Designing a minibinder against RlpA

The target is the probable endolytic peptidoglycan transglycosylase RlpA from a Gemmatimonadota bacterium.

Target sequence: MAEYRVNGVTYRVLDTSYGYEETGMASWYGEQFHGRPTSSMEPFDMNGVSAAHRSLPIPSWVRVTNLSNGRRLVVRVNDRGPFADTDRRIIDLSYGAAVLLGMVEEGVTQVRIEAVEPWQTRTSGC

Starting minibinder: QSPFSKDIKKLRKLLKKLKKAPSKEVVRLERKIYNLLDFFEIKADEMNDKDKKTVKRLYKKYKRIRKEKQ

Predicted starting complex, target first:
Amino acid sequence: MAEYRVNGVTYRVLDTSYGYEETGMASWYGEQFHGRPTSSMEPFDMNGVSAAHRSLPIPSWVRVTNLSNGRRLVVRVNDRGPFADTDRRIIDLSYGAAVLLGMVEEGVTQVRIEAVEPWQTRTSGC
Amino acid sequence: QSPFSKDIKKLRKLLKKLKKAPSKEVVRLERKIYNLLDFFEIKADEMNDKDKKTVKRLYKKYKRIRKEKQ
């Protein structure tokens, strides 16, 4: 069981994303983090389609449904967080993901997230 | 001055705006506040004790303002 610490708090990483689902608040993060290393050591690209999550394995893929407008998007979890207001916030989206989910102006919204396998992203077709 | 004083000042300004904000702007301001609060959580080991206490006090203030706006 992998774990990490932030501000004196220990977080544990799930062994698998299989069957994971959760409903809660999403927010998005952008320009002040652009170019910084993510937990996967790749640079954060605010225009990409990615997300931060506290406990899902990296990499993981989740289908995010914006419950306010019904839009859905599969994002790659490549970072840890969010770390503030954690009883409400379950995922922090890249700016690019927030654009595609129609939540940029709102800034925060209710979402449902569901882990999926990479082949479920349908990158080769429809 | 500390390397976090600009960020703390920014959080103070955002909280002043939040207190007076109409409900439509609340969610937009909340995202900006969350970005700063997450930044402070990540950087906590680099902050001096005075700045940590200040951020903790501002986080409690955010929660009070949010509750007042429900």
């Amino acid at each position: 069981m992998a774990e990490y610490r932030v501000n004196g708090v220990t977080y544990r990483v799930l062994d698998t994303s299989y069957g994971y689902e959760e409903t809660g608040m999403a927010s998005w993060y952008g320009e002040q983090f652009h170019g910084r290393p993510t937990s996967s050591m790749e640079p954060f690209d605010m225009n990409g389609v990615s997300a931060a999550h506290r406990s899902l394995p990296i990499p993981s893929w989740v289908r995010v449904t914006n419950l306010s407008n019904g839009r859905r998007l599969v994002v790659r979890v490549n970072d840890r967080g969010p770390f503030a207001d954690t009883d409400r916030r379950i995922i922090d989206l890249s700016y690019g993901a927030a654009v595609l989910l129609g939540m940029v102006e709102e800034g925060v919204t209710q979402v449902r997230i569901e882990a999926v396998e990479p082949w479920q992203t349908r990158t080769s077709g429809c | 001055q500390s390397p976090f004083s600009k960020d703390i000042k920014k959080l103070r300004k955002l909280l002043k705006k939040l207190k007076k904000a109409p409900s439509k702007e609340v969610v937009r301001l909340e995202r900006k506040i969350y970005n700063l609060l997450d930044f402070f959580e990540i950087k906590a080991d680099e902050m001096n004790d005075k700045d940590k206490k200040t951020v903790k006090r501002l986080y409690k203030k955010y929660k009070r303002i949010r509750k007042e706006k429900q």

All structures and binding effects described here are predicted by computation, and none has been measured.

What is the predicted effect of Arg66→Trp in the binder? Neutral. On helix 3, Arg66 forms a salt bridge with target Asp85 but also lies against the like-charged target Arg88. Tryptophan keeps only the packing against Arg88, so the lost attraction and lost repulsion may offset each other. The starting design remains the reference, the best design so far, on which each new mutant is built.

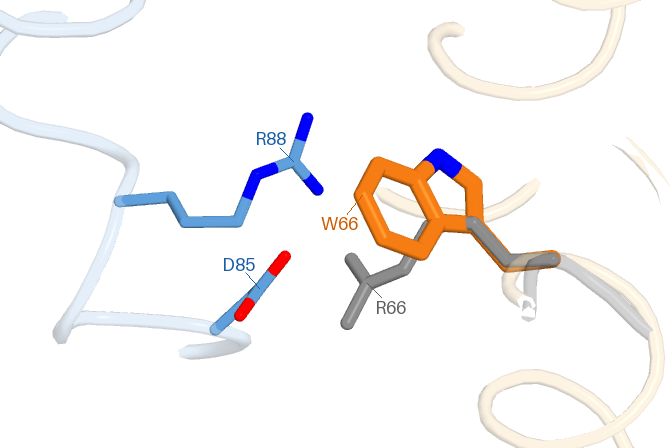
Arg66→Trp near target Asp85 and Arg88, with the old side chain in gray, the new one in orange and target residues in blue. Dashes in these pictures mark polar contacts in a single prediction; the text follows the consensus of the predictions, so the two can differ.

Can you say what Asp38→Phe does to the interaction? It loosens the predicted interaction greatly. From binder helix 2, Asp38 touches target Pro82, hydrogen-bonds to the backbone of Phe83 and Ala84, and pairs with Arg89, despite the nearby negative charge of Asp92. The mutant cannot be placed reliably on the target, plausibly because a bulky nonpolar ring can replace none of those polar bonds.

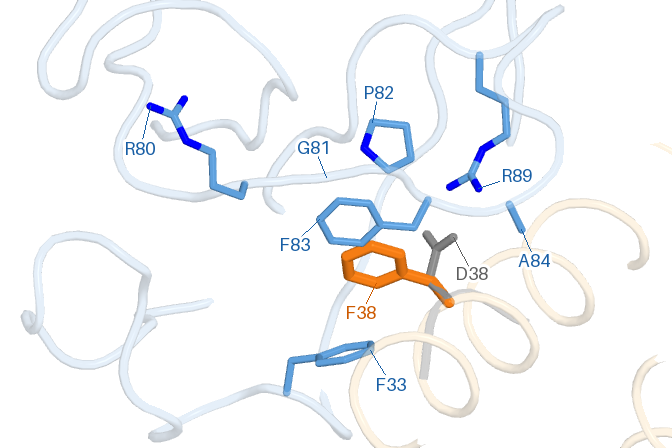
Asp38→Phe laid onto the reference pose, with target residues including Pro82, Phe83, Ala84 and Arg89.

Is the Glu41→Arg mutant predicted to strengthen or weaken binding? To weaken it sharply. Binder Glu41, on helix 2, hydrogen-bonds to target Asn7 and rests against Asn7 and Phe83. With arginine, no dependable bound arrangement emerges. A long, positive side chain may be hard to accommodate beside these target loops.

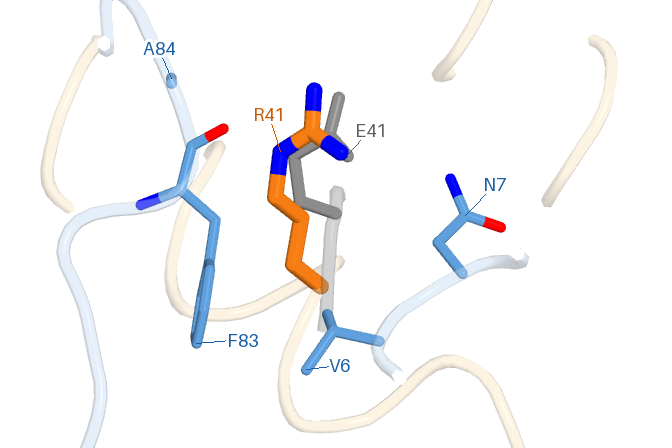
Glu41→Arg beside target Val6, Asn7, Phe83 and Ala84.

What does Lys6→Ala do to binding? It leaves predicted binding about the same. Position 6 is on binder helix 1, and neither side chain makes a lasting contact with the target.

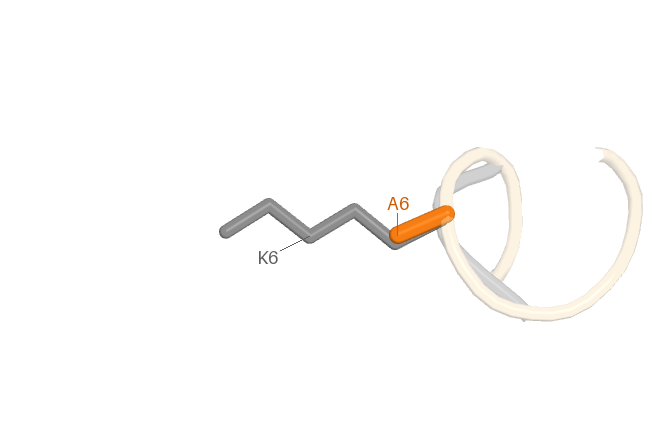
Lys6→Ala, with no target residue near enough to draw.

What is the combined effect of Leu37→Val, Phe39→Trp and Tyr59→His? Negative, by prediction. On binder helix 2, valine keeps leucine's contact with target Ala84, while tryptophan keeps the contact with target Phe33 and adds Arg36. On helix 3, tyrosine's hydrogen bond to the backbone of target Asp85 gives way to a histidine that bonds to Asp85 and touches Ala84. These contacts do not explain the decline, and no single mutation can be blamed.

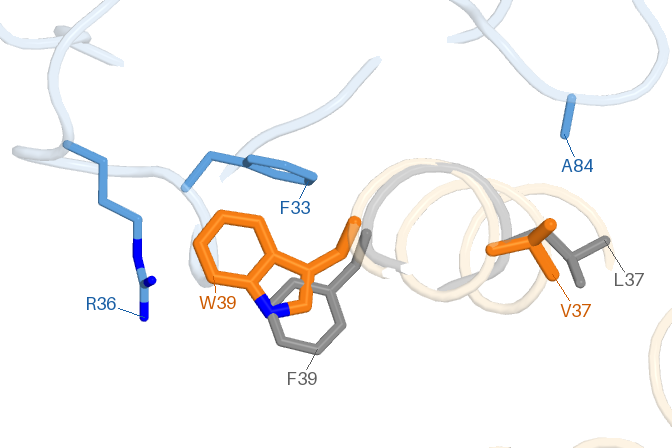
Phe39→Trp and Leu37→Val with target Phe33, Arg36 and Ala84.

What do Val27→Arg, Tyr34→Arg and Glu41→Gln do to the interaction? They are predicted to loosen it severely, leaving the binder's placement uncertain. In the reference, binder Val27 lies against target Glu106 and Val108. Binder Tyr34, also on helix 2, hydrogen-bonds to target Asp85 and Arg88 and nestles against Asp85, Arg89 and Val108. Putting a positive charge near those arginines could be costly, but the Val27 packing and the Glu41 bond to target Asn7 are at stake too.

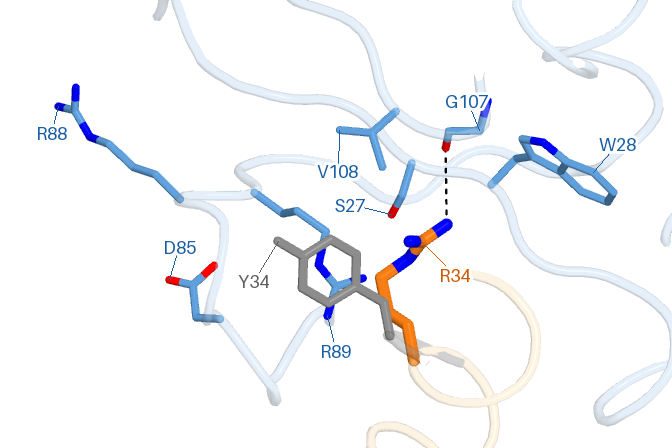
Tyr34→Arg among target residues including Asp85, Arg88, Arg89 and Val108.

Is Phe39→Lys expected to strengthen or weaken binding? Neither, as predicted binding stays about the same. Binder Phe39 leans on target Phe33, whereas lysine finds no consistent partner. That contact between rings therefore seems dispensable.

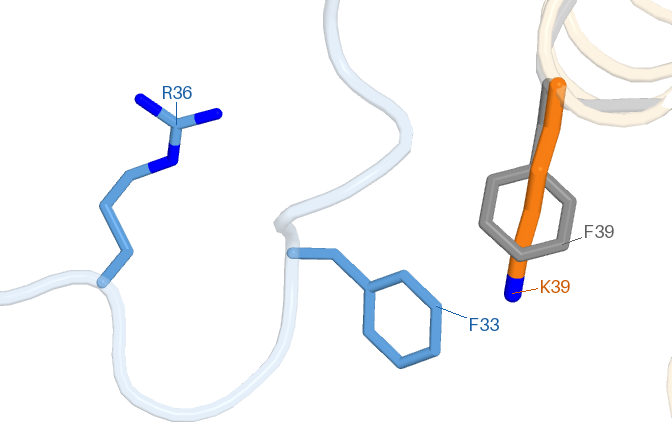
Phe39→Lys near target Phe33 and Arg36.

How does Arg31→His affect binding? It greatly impairs predicted binding. On binder helix 2, Arg31 lies against target Trp28 and Gly107. Histidine keeps both contacts and adds a hydrogen bond to the Trp28 backbone, so the contacts alone do not account for the loss. Arginine's reach and positive charge, often favorable beside a tryptophan ring, may be what matters.

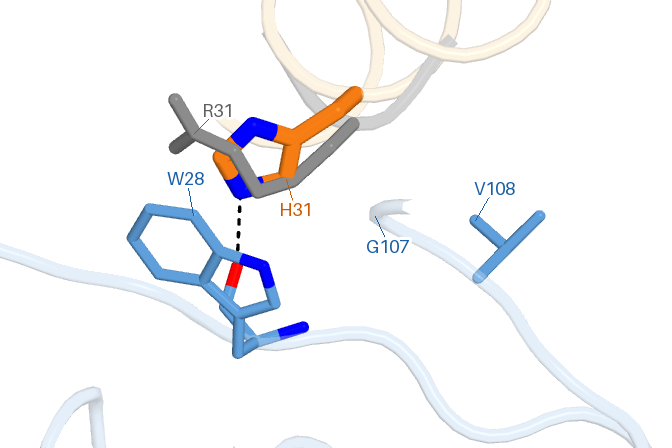
Arg31→His with target Trp28, Gly107 and Val108.

What is the predicted effect of Tyr34→Phe, Glu41→Ser and Arg66→Tyr? Negative. Without the hydroxyl, binder Phe34 loses the hydrogen bonds to target Asp85 and Arg88, though it keeps the ring's packing and adds target Met25. Serine still touches target Phe83 but loses Asn7. Binder Tyr66 gives up the salt bridge to Asp85 and hydrogen-bonds to Arg88, as does binder Tyr62. With so many polar contacts changing together, the cause stays open.

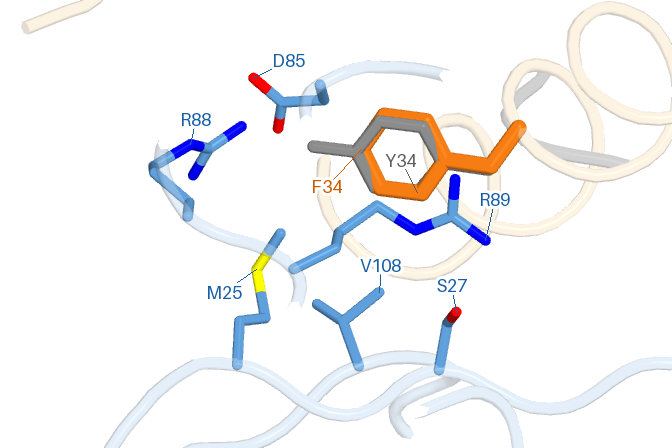
Tyr34→Phe with target residues including Met25, Asp85, Arg88 and Arg89.

Can you say what Val27→Tyr, Lys50→Tyr and Arg64→Lys do to the interaction? They tighten it in the prediction, and all three are carried into a new reference. Binder Tyr27 keeps valine's contacts with target Glu106 and Val108 and also reaches Met25. Positions 50 and 64, on binder helix 3, have no stable target contact before or after. The added packing is tempting to credit, but this mutant does not isolate it.

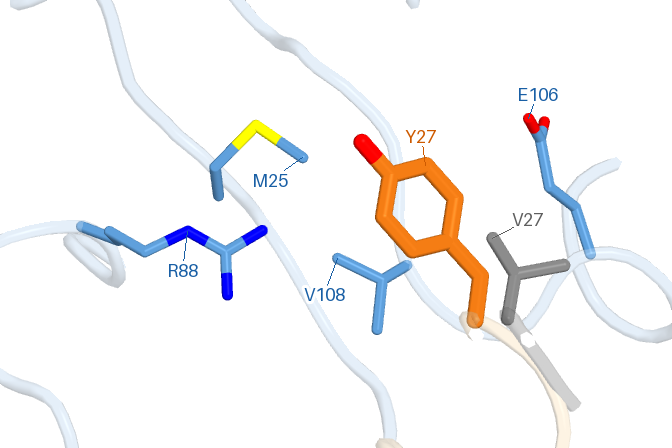
Val27→Tyr beside target Met25, Arg88, Glu106 and Val108.

Is Arg66→Tyr alone predicted to strengthen or weaken binding? To weaken it greatly. Tyrosine stays against target Arg88 and hydrogen-bonds to it, but the salt bridge to target Asp85 disappears. That cannot be the whole explanation, since tryptophan loses the same bridge with little effect in the starting design. The particular ring or the changed reference may matter.

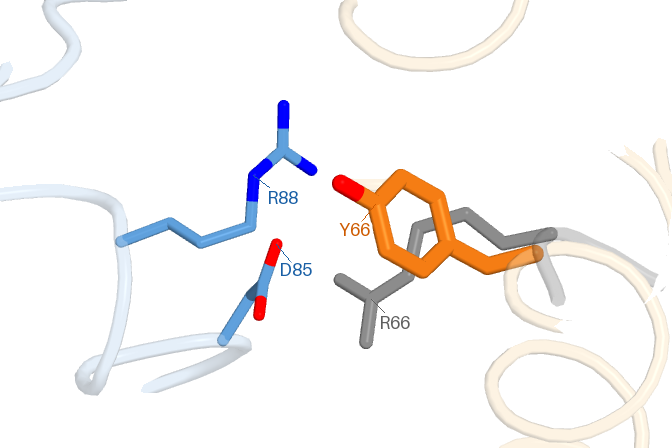
Arg66→Tyr with target Asp85 and Arg88.

What do Tyr27→Phe, Glu30→Met and Lys64→Arg do to binding? They leave modelled binding essentially unchanged. Binder Phe27 keeps target Glu106 and Val108 but loses Met25. On helix 2, Glu30's salt bridge to target Arg88 is replaced by a methionine that only grazes Val108, and position 64 still has no regular target partner. Binder Tyr34 also loses its bond to Arg88 while gaining Met25, and binder Phe39 loses target Gln32. These polar links to Arg88 appear expendable in this combination.

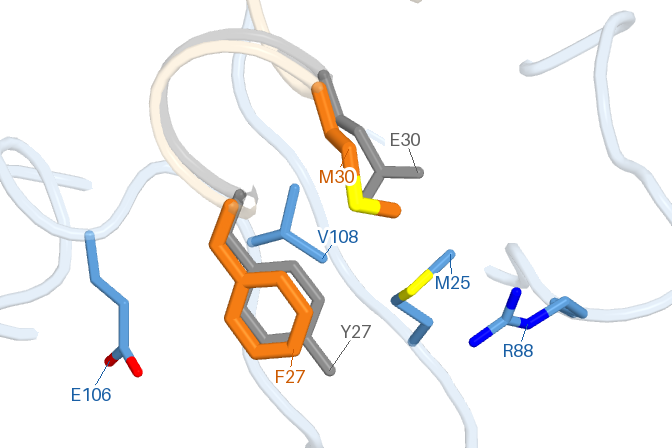
Tyr27→Phe and Glu30→Met near target Met25, Arg88, Glu106 and Val108.

What is the effect of Tyr34→Ile, Asn35→Glu and Phe39→Leu? Strongly negative, as computed. Of tyrosine's target partners, isoleucine retains only Arg89. Binder Asn35, on helix 2, hydrogen-bonds to the backbone of target Trp28 and touches Tyr29. Glutamate bonds to the target's Gly30 backbone instead and contacts Tyr29, Gln32 and Phe33. Leucine scarcely reaches Gln32 and Phe33, both partners of the ring it replaces. Binder Leu37 also loses target Ala84, while binder Arg31 gains a bond to the Trp28 backbone. Since position 39 tolerates lysine, the mutations at 34 and 35 are the likelier causes.

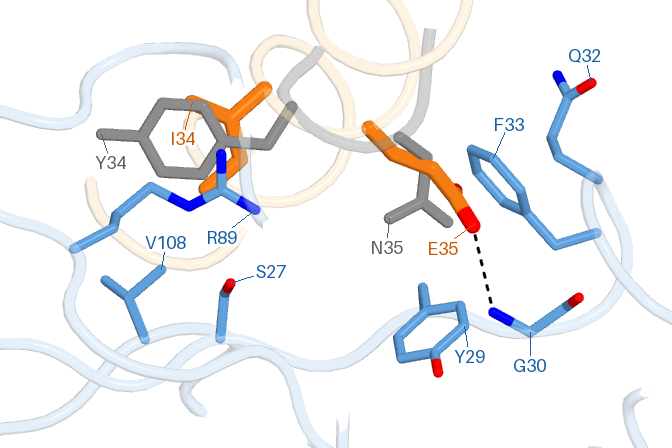
Asn35→Glu and Tyr34→Ile with target residues including Tyr29, Gly30, Phe33 and Arg89.

What do Arg28→Gly, Tyr34→Ala and Ala44→Val do to the interaction? They loosen the predicted interaction drastically. All three lie on binder helix 2. Glycine loses Arg28's backbone-to-backbone hydrogen bond with target Glu106, while valine keeps alanine's contact with target Asn7. At position 34, the ring's packing and hydrogen bonds dwindle to faint contacts with target Ala84, Asp85 and Arg89. Removing the ring is a plausible cause, though glycine may also unsettle the helix.

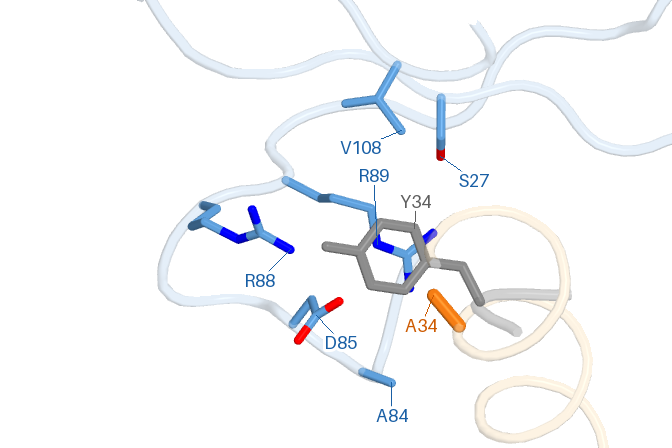
Tyr34→Ala among target residues including Ala84, Asp85, Arg88 and Arg89.

Is Phe39→Tyr predicted to strengthen or weaken binding? Neither. The binder's ring stays against target Phe33 and loses Gln32, and the added hydroxyl finds no hydrogen bond on the target. Position 39 again looks permissive.

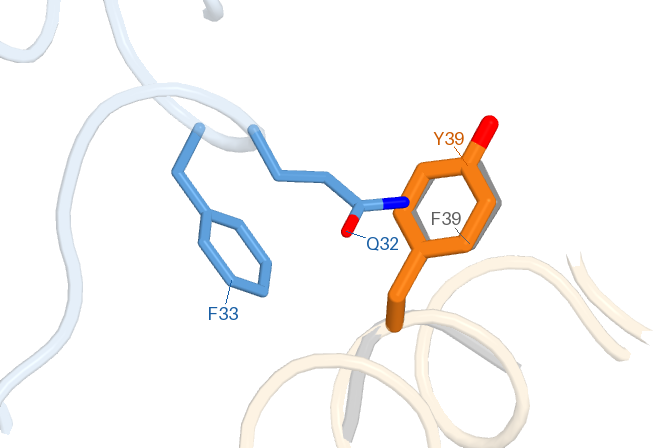
Phe39→Tyr beside target Gln32 and Phe33.

How does Glu41→Ala affect binding? Predicted binding hardly changes. Alanine gives up the hydrogen bond to target Asn7 and only brushes Val6, Asn7 and Phe83. This suggests that the earlier penalty for Glu41→Arg comes from what arginine introduces, since glutamate's own contacts can be spared.

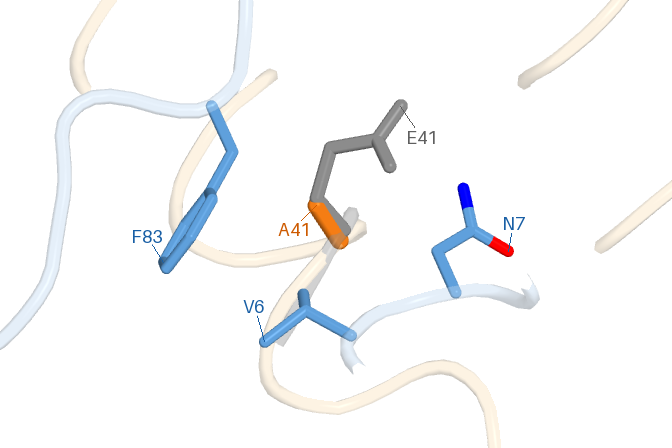
Glu41→Ala with target Val6, Asn7 and Phe83.

What is the predicted effect of Tyr27→Gly? Positive, and this mutant becomes the reference. Tyrosine's packing against target Met25, Glu106 and Val108 shrinks to glancing contact with Glu106, Gly107 and Val108, while binder Tyr59 gains packing against target Asp85. Removing bulk may let the binder settle more comfortably, although the contacts do not establish this. The ring at position 27 is evidently unnecessary for a favorable prediction.

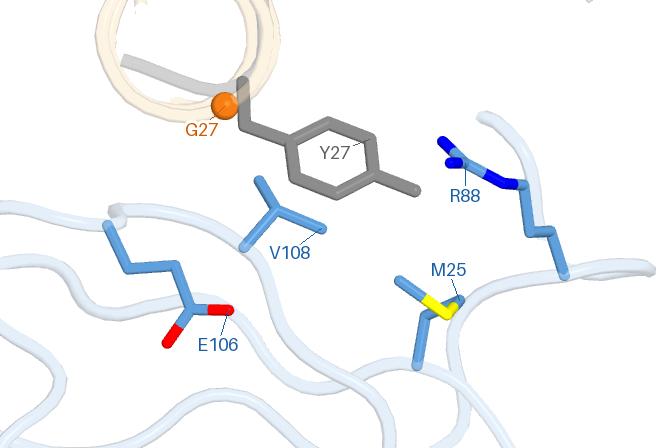
Tyr27→Gly near target Met25, Arg88, Glu106 and Val108.

Can you say what Lys17→Glu, Tyr34→Phe and Phe39→Tyr do to the interaction? Nothing notable, so the predicted interaction holds and the reference stays. Position 17, on binder helix 1, has no persistent target contact with either charge, and binder Tyr39 keeps target Phe33. Binder Phe34 loses the hydrogen bonds to target Asp85 and Arg88 but retains its packing and adds Met25. Binder Tyr62 gains a bond to Arg88, perhaps compensating, while binder Tyr59 loses its packing against Asp85. At position 34, the ring seems to matter more than the hydroxyl.

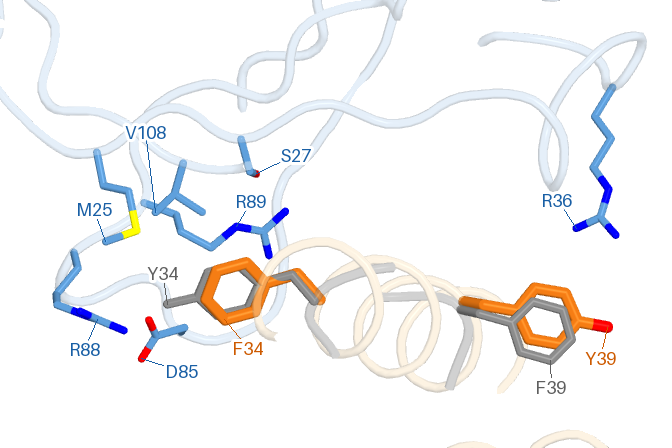
Tyr34→Phe and Phe39→Tyr with target residues including Met25, Arg36, Asp85 and Arg88.

The best design overall carries Val27→Gly, Lys50→Tyr and Arg64→Lys relative to the start, and its predicted binding is far better.

Final sequence: QSPFSKDIKKLRKLLKKLKKAPSKEVGRLERKIYNLLDFFEIKADEMNDYDKKTVKRLYKKYKKIRKEKQ

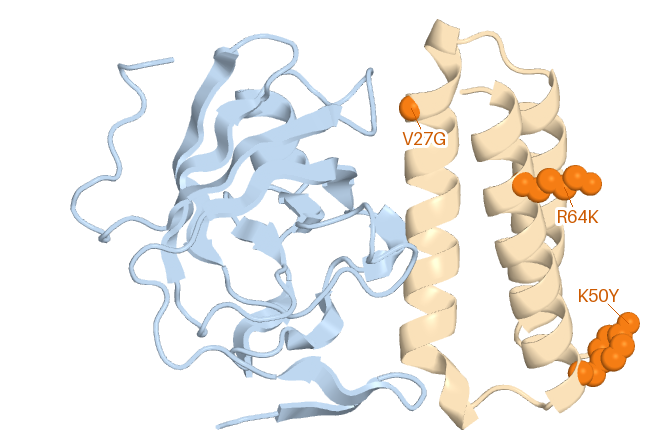
The final complex, with the target in pale blue, the binder in pale orange and side chains that differ from the start as orange spheres.

The predictions favor a binder whose helix 2 carries the interface. They prefer aspartate at 38 to meet target Arg89 and the backbone of Phe83 and Ala84, arginine at 31 against target Trp28 and paired with target Glu31, and tyrosine or phenylalanine at 34 against target Asp85, Arg89 and Val108. Asparagine at 35, bonded to the Trp28 backbone, also looks worth keeping, though the evidence for 34 and 35 comes only from combined mutations. From helix 3, binder Tyr59 and Arg66 add support at target Asp85.

Glycine is favored over tyrosine at binder position 27, while 39 accepts lysine or tyrosine and 41 accepts alanine. The predictions argue against phenylalanine at 38, histidine at 31, arginine at 41 and tyrosine at 66, and every mutant lacking an aromatic ring at 34 is predicted to bind far worse.